The target is an anti-sigma factor antagonist from Actinomycetota.

Target sequence: MDLRLDVSEQDGWSVLQVGGEIDVATAPRLREQLLKLVNDQRYSIVVDLEAVDFIDSTGLGVLIGARKRVRLHDGDVKLICTEPRIVKVFEITGLDQVFQIHPSLDDAVAG

Starting minibinder: PSDEEEYEEFMRELRRAIFRGDYSRARRLLQRYLRSEGGESSERLIRQFDRVLERLENEDDEDEKERLFEELLDLLIRLYDHMEARRRQ

Predicted structure:
């Protein structure tokens, strides 16, 4: 049930490290943090999901909303995720065609 | 092609139709799936899909469209789980 959020910077990208479960109970905190980045004019965002154990449709909706917002400013939301169970959620919904999903931070900020 | 490959192709086509906004095609694909799989749980799931797709087609409010789209994503995940459960039987 706990959601852990840590923000850092690398190569002009704001990096949001997320840990725990993203569901209806925790998604509002994730949305709030992403909106803070957008409000601070941080439109190049990497969301690091390597410590996420579970994500549902509410969590996916938060990520879609954040991407929609930064795209208005020619930005993007990129993801870091290697766990097959979590990657599968993106594949099932087709969001692997919407988001760039990278195996590492270095890979995400290089591209 | 195996049964798994057929289900993956169905899901791919369903997602493609949804993301293009071609809800008529999405509904036809779901009805084809229902006819081949049958059962009350499949029928209930397809009816839920149908209602959400119809509402998306007729909705002008952006906040409500976002909520409906989240519901559609949930239904995609539930459909995948339904197919997996049937394969394990």

All structures and outcomes here are computed predictions, and none has been confirmed by experiment.

Trial 1 changes binder Leu73, which lies in helix 4 against target Thr93, to Arg. Predicted affinity is lower than for the starting design, which remains the parent. Arg73 reaches target Ile64, Thr93 and Leu95, but these mostly nonpolar surroundings probably suit a charge poorly.

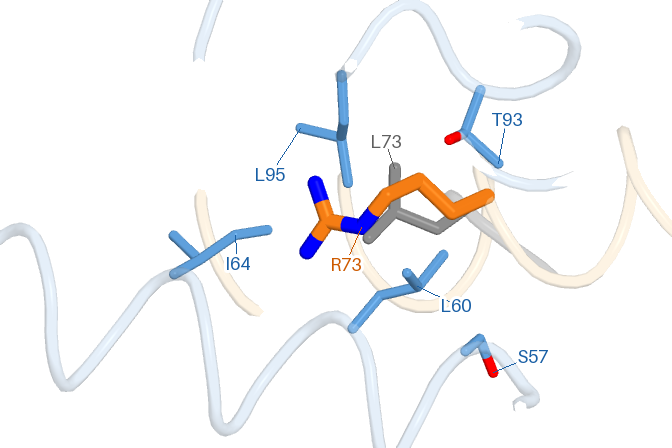
Leu73 to Arg, with the old side chain gray, the new one orange, and target residues including Ile64, Thr93 and Leu95 blue. Each close-up shows one of several predicted models, with close polar atoms joined by dashes; the text counts only contacts that most of the models share.

Trial 2 changes Phe19 to Val in helix 1, where the ring rests on target Leu95 and Val98. The replacement is predicted to be helpful and joins the parent. Val19 meets target Gly94 and Val98, while binder Arg15 gains target Ile92 and Gly94, and binder Leu73 gains target Leu95. The smaller side chain may let its neighbors settle closer.

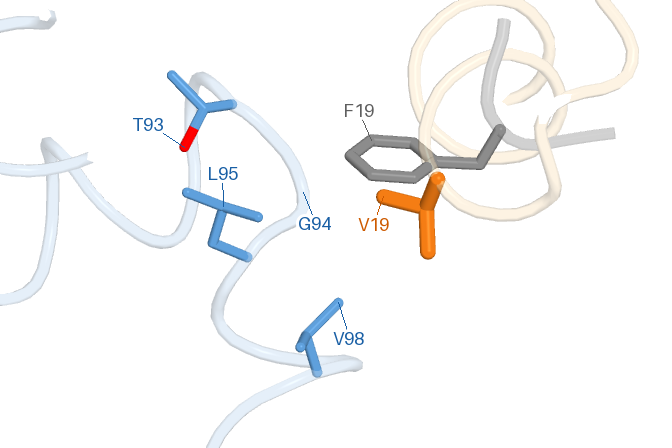
Phe19 to Val beside target Thr93, Gly94, Leu95 and Val98.

Trial 3 combines Arg15 to Leu with Glu62 to Asn. Arg15 hydrogen-bonds to the backbone of target Glu91 and lies along target Ile92, Thr93 and Gly94; Glu62, in helix 4, forms a salt bridge with target Lys68. By the model, this variant is far less likely to bind. It finds no reliable placement on the target, and either lost polar interaction could be responsible.

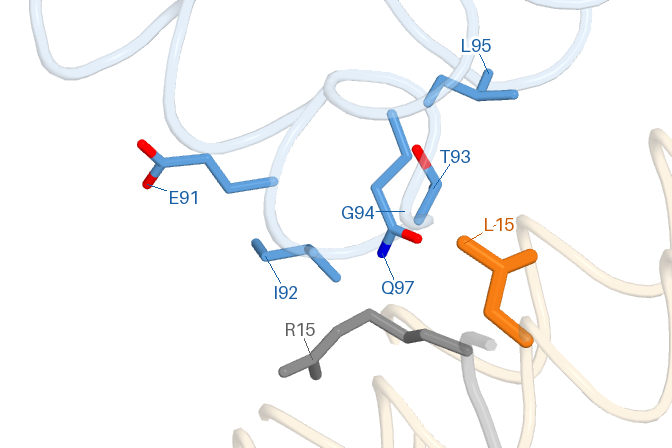
Arg15 to Leu, overlaid on the parent's pose near target Glu91, Ile92, Thr93 and Gly94.

Trial 4 makes one replacement, Arg15 to Asp, facing the same target stretch from Glu91 to Gly94. It is predicted to be very damaging. Again no dependable pose emerges. Aspartate is short and cannot donate a hydrogen bond to a backbone carbonyl, which suggests that arginine's reach or polar tip matters here.

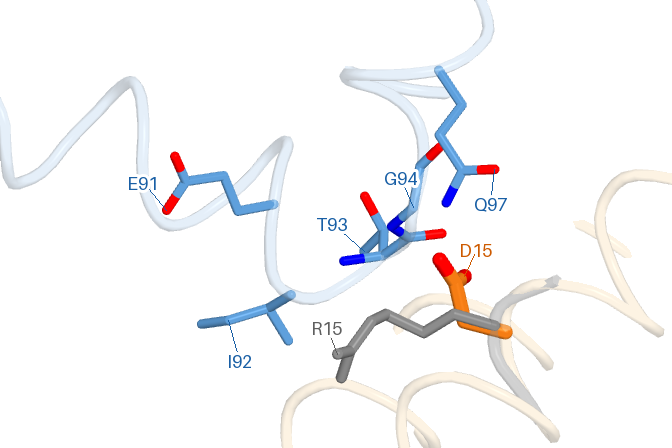
Arg15 to Asp, overlaid on the parent's pose near target Glu91, Ile92, Thr93 and Gly94.

Trial 5 pairs Glu70 to Leu with Leu73 to Met in helix 4. Glu70 forms a salt bridge with target Arg31 and touches target Gly61, while Leu73 sits among target Leu60, Thr93 and Leu95. Predicted affinity is much lower. Leu70 keeps only the glycine contact, Met73 loses target Leu60, and binder Val19 loses target Val98. The missing charge and the altered packing may both contribute.

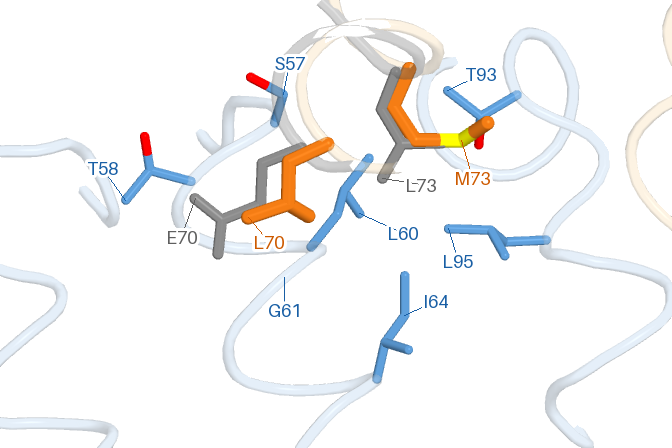
Glu70 to Leu and Leu73 to Met, with target Leu60, Gly61, Thr93 and Leu95.

In trial 6, Glu62 to Asp shortens the partner of target Lys68, and Leu73 to His alters the residue against target Leu60, Thr93 and Leu95. The pair underperforms badly in silico. With the binder's placement uncertain, new contacts cannot be assigned. A polar ring in a greasy site is a plausible cause, though the shorter acid may share the blame.

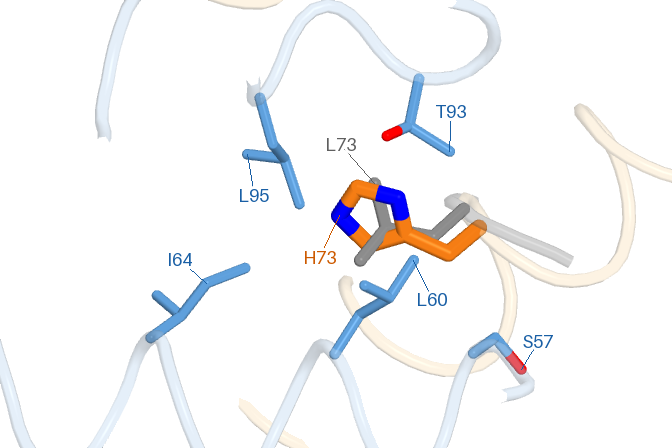
Leu73 to His, superimposed on the parent's pose by target Leu60, Thr93 and Leu95.

Trial 7 repeats Leu73 to Met at that site, now with Asp74 to Ala at a position that grazes target Ser57. The combination is predicted to be harmful. Ala74 keeps the marginal contact, and Met73 again misses target Leu60. Branched leucine may fit better, although methionine is not tested alone.

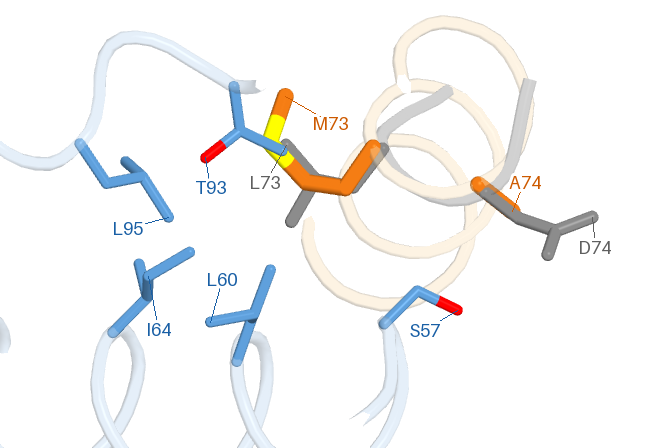
Leu73 to Met and Asp74 to Ala, with target Ser57, Leu60, Thr93 and Leu95.

Trial 8 changes Asp3 to Glu in helix 1 and Glu66 to Asp in helix 4. Asp3 has no lasting contact with the target, and Glu66 only brushes target Gly65. Predicted affinity is higher, so both replacements are carried forward. Glu3 stays unengaged, while Asp66 forms a salt bridge with target Lys68. That bridge is an attractive explanation, but the two effects are not separated.

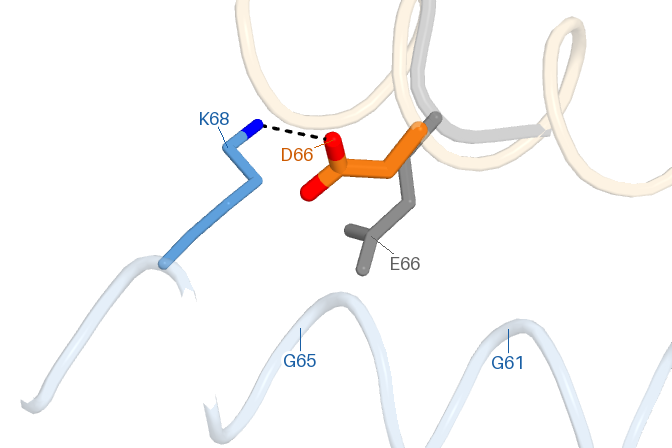
Glu66 to Asp near target Gly61, Gly65 and Lys68.

Trial 9 combines Glu57 to Ala, off the interface in binder helix 3, with Glu70 to Val, where the glutamate touches target Gly61. The model rates this variant less likely to bind. Val70 contacts target Ser57 instead. That shift does not reveal which replacement carries the cost.

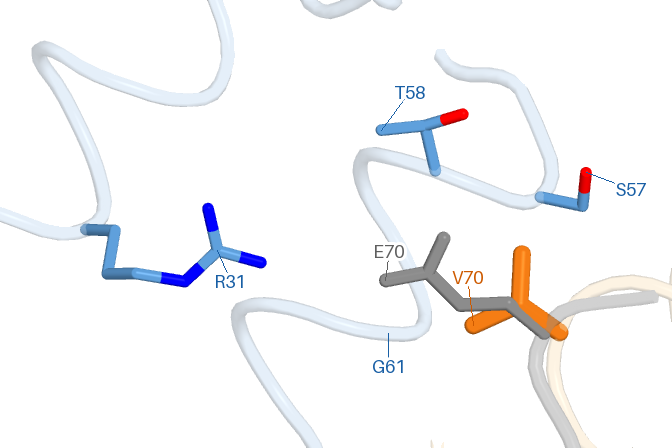
Glu70 to Val with target Arg31, Ser57, Thr58 and Gly61.

Trial 10 changes Leu76, a helix 4 residue touching target Thr93, to Gln. This is predicted to be tolerated, with no clear gain, and the parent stands. Gln76 keeps the contact and adds a hydrogen bond to that threonine's backbone. The bond may simply repay the cost of removing water from an amide.

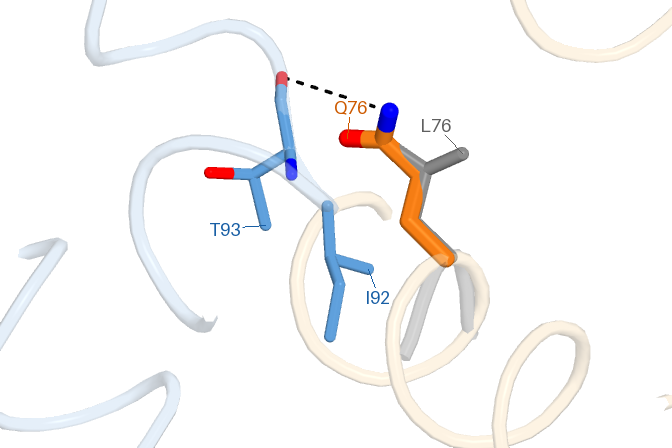
Leu76 to Gln beside target Ile92 and Thr93.

Trial 11 pairs Glu62 to Asp with Glu70 to His. In this parent, Glu62 only skims target Lys68, and Glu70 rests on target Gly61. Predicted affinity is far lower. Asp62 has no persistent partner, while His70 stays against the glycine. These modest contact changes do not explain so large a drop.

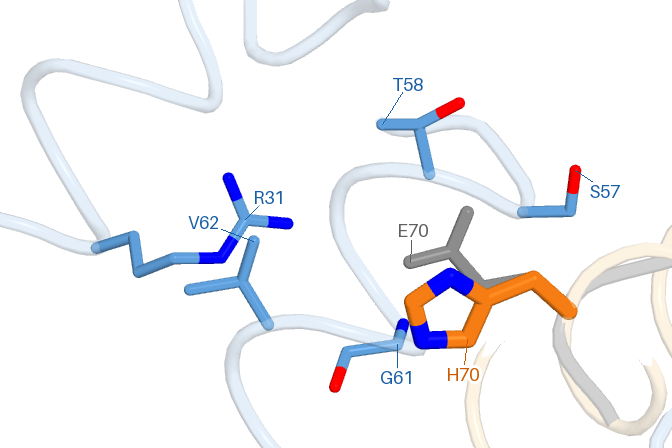
Glu70 to His with target Arg31, Ser57, Thr58, Gly61 and Val62.

Trial 12 changes binder Val19, in contact with target Gly94 and Val98, to Ile. The variant matches the parent in silico and is not kept. Ile19 holds both contacts and adds target Leu95, so the site seems to accept either branched aliphatic side chain.

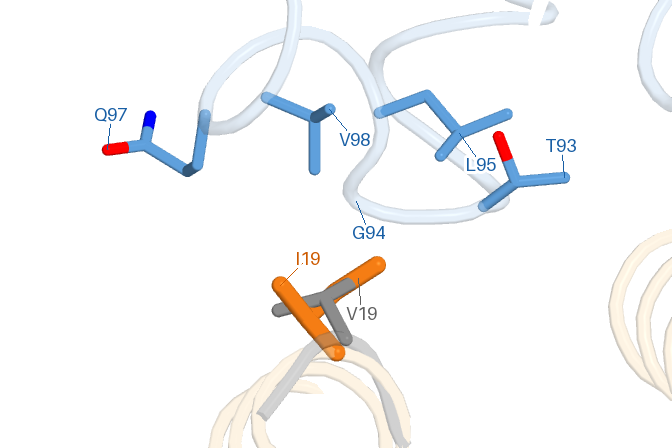
Val19 to Ile beside target Gly94, Leu95 and Val98.

Trial 13 changes Glu5 to Arg in helix 1 and Phe49 to Ile in helix 3; neither original residue touches the target consistently. The pair is predicted to be advantageous and enters the parent. The new side chains also stay off the interface, yet binder Glu70 gains hydrogen bonds to the side chain and backbone of target Thr58, and binder Leu76 leaves target Thr93. An indirect adjustment of the helices is possible, with neither replacement individually accountable.

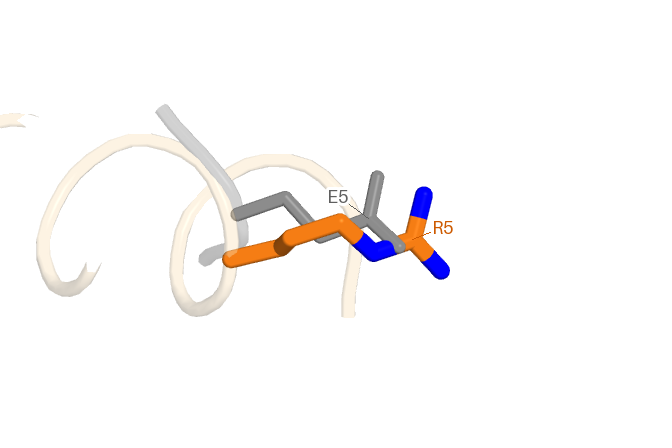
Glu5 to Arg, with no target residue near enough to draw.

Trial 14 combines Glu70 to Tyr with Tyr80 to Leu in helix 4. Glu70 touches target Ser57 and hydrogen-bonds to target Thr58, while Tyr80 lies on target Lys88 and Ile92. Together they are predicted to be very harmful. Tyr70 moves to target Gly61 and Ile64 without those hydrogen bonds, and Leu80 trades target Ile92 for Val89. Helix 1 contacts change too: binder Arg15 gains a salt bridge with target Asp96 but leaves target Thr93 and Gly94, and binder Val19 loses target Val98. The whole binder may be seated less well.

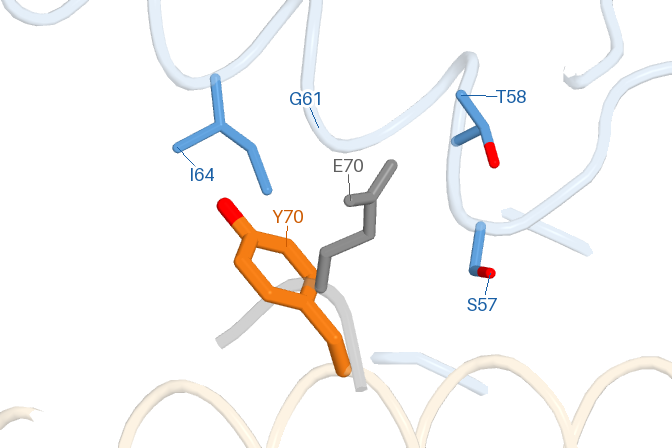
Glu70 to Tyr with target Ser57, Thr58, Gly61 and Ile64.

Trial 15 changes Ile77, which meets target Thr93 from helix 4, to Leu. Predicted affinity is about the same, and the parent keeps isoleucine. Leu77 spreads across target Val89, Ile92 and Thr93, so touching more residues evidently need not improve the fit.

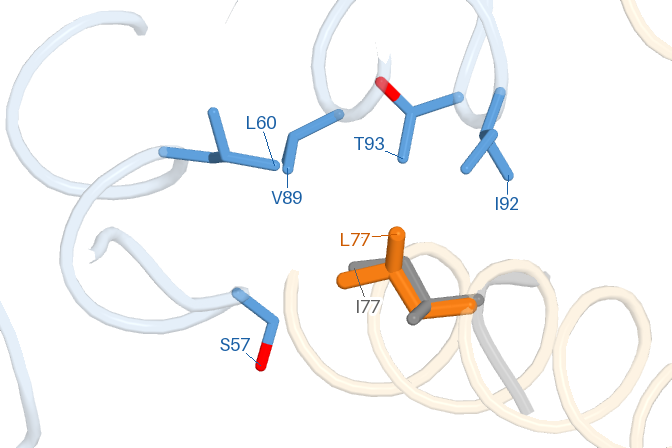
Ile77 to Leu beside target Val89, Ile92 and Thr93.

Trial 16 couples Ile77 to Leu, opposite target Thr93, with Asp50 to Ala at a helix 3 position lacking a regular target partner. The pair is predicted to be harmless but offers no advantage. Leu77 makes the same broader contacts and Ala50 stays uninvolved, suggesting that this acid matters little.

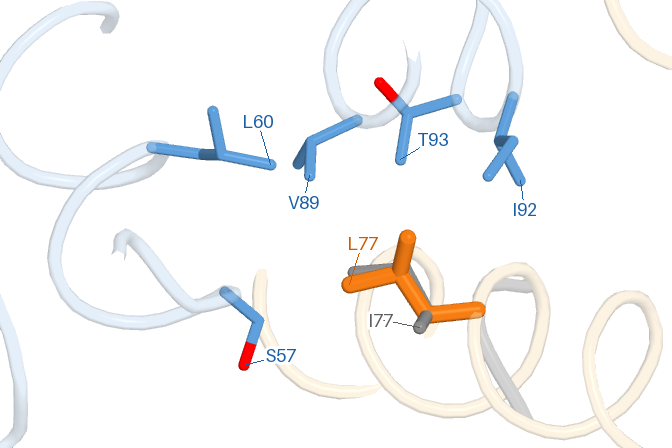
Ile77 to Leu with target Leu60, Val89, Ile92 and Thr93.

Trial 17 joins the same Ile77 to Leu with Arg51 to Glu, a charge reversal outside the interface in helix 3. By the model, binding is about as likely as before, and the parent stays. Leu77 again reaches target Val89, Ile92 and Thr93, while Glu51 finds no stable partner on the target.

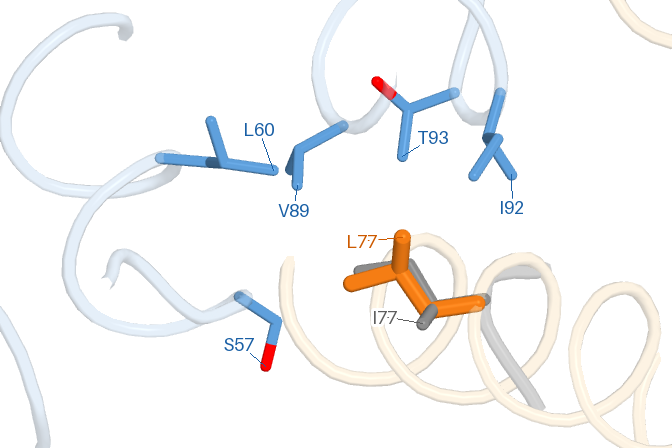
Ile77 to Leu amid target Ser57, Leu60, Val89, Ile92 and Thr93.

Trial 18 isolates Arg51 to Glu at that noncontacting position. It performs on a par with the parent in silico and is not adopted. Glu51 remains apart from the target, which probably explains the indifference to its charge.

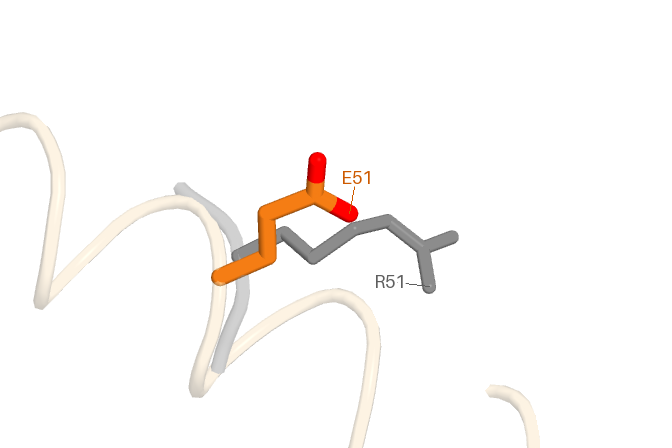
Arg51 to Glu, with no target residue within drawing distance.

Trial 19 tests Glu70 to Val alone, replacing the side chain that touches target Ser57 and hydrogen-bonds to target Thr58. It is predicted to be tolerated, without benefit, and the parent is unchanged. Val70 retains only the serine contact, so those hydrogen bonds appear dispensable. The loss in trial 9 may therefore reflect binder Glu57 to Ala or the different parent.

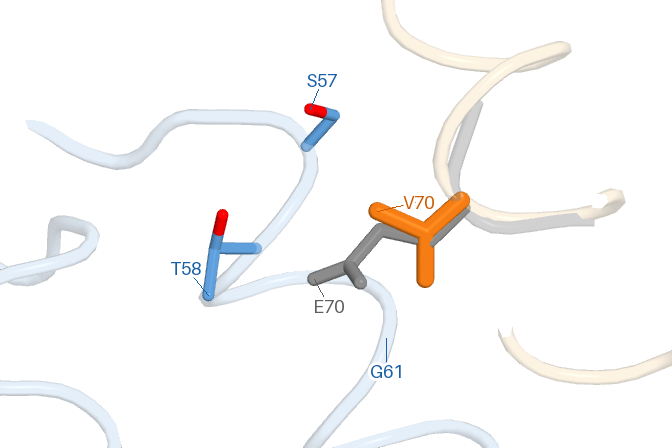
Glu70 to Val beside target Ser57, Thr58 and Gly61.

The best design is the parent from trial 13, carrying Asp3 to Glu, Glu5 to Arg, Phe19 to Val, Phe49 to Ile and Glu66 to Asp. It far outperforms the starting design in silico, and its interface is modelled with confidence.

Final sequence: PSEEREYEEFMRELRRAIVRGDYSRARRLLQRYLRSEGGESSERLIRQIDRVLERLENEDDEDEKDRLFEELLDLLIRLYDHMEARRRQ

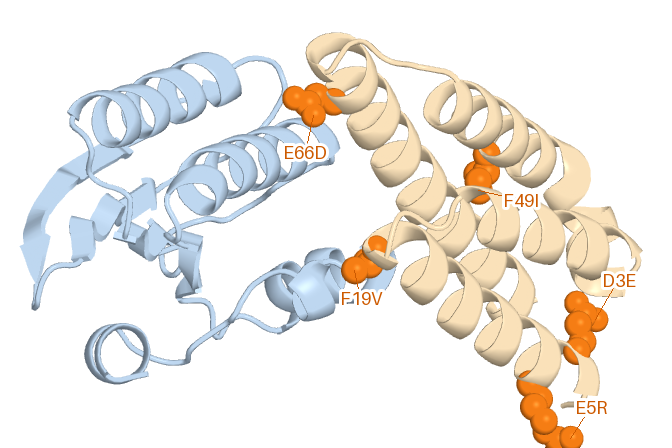
The whole final complex, with the target pale blue, the binder pale orange, and side chains that differ from the start as orange spheres.

The predictions favor a binder that covers the target surface around Ile92, Thr93, Gly94, Leu95 and Val98 with helices 1 and 4. In helix 1, they favor a long, positively charged arginine at position 15 and a compact branched residue, valine or isoleucine, over phenylalanine at 19. In helix 4, they favor leucine at 73, spanning target Leu60, Thr93 and Leu95. Binder position 77 accepts isoleucine or leucine, and 76 accepts leucine or glutamine. Binder Phe69 covers target Ile64 and binder Tyr80 covers target Lys88 and Ile92, though the former is never varied and the latter only in a pair.

On the polar side, the favored design places binder acids at 62 and 66 against target Lys68, with support only from paired replacements. Binder position 70, facing target Ser57 and Thr58, takes glutamate or valine in the best design.

The predictions argue most directly against aspartate at binder position 15 and arginine at 73. Leucine at 15, 70 or 80, histidine at 70 or 73, tyrosine at 70, methionine at 73 and shorter residues at 62 also warrant caution, since each appears only in losing pairs. An extra contact or hydrogen bond does not by itself raise predicted affinity, while replacements outside the interface sometimes do.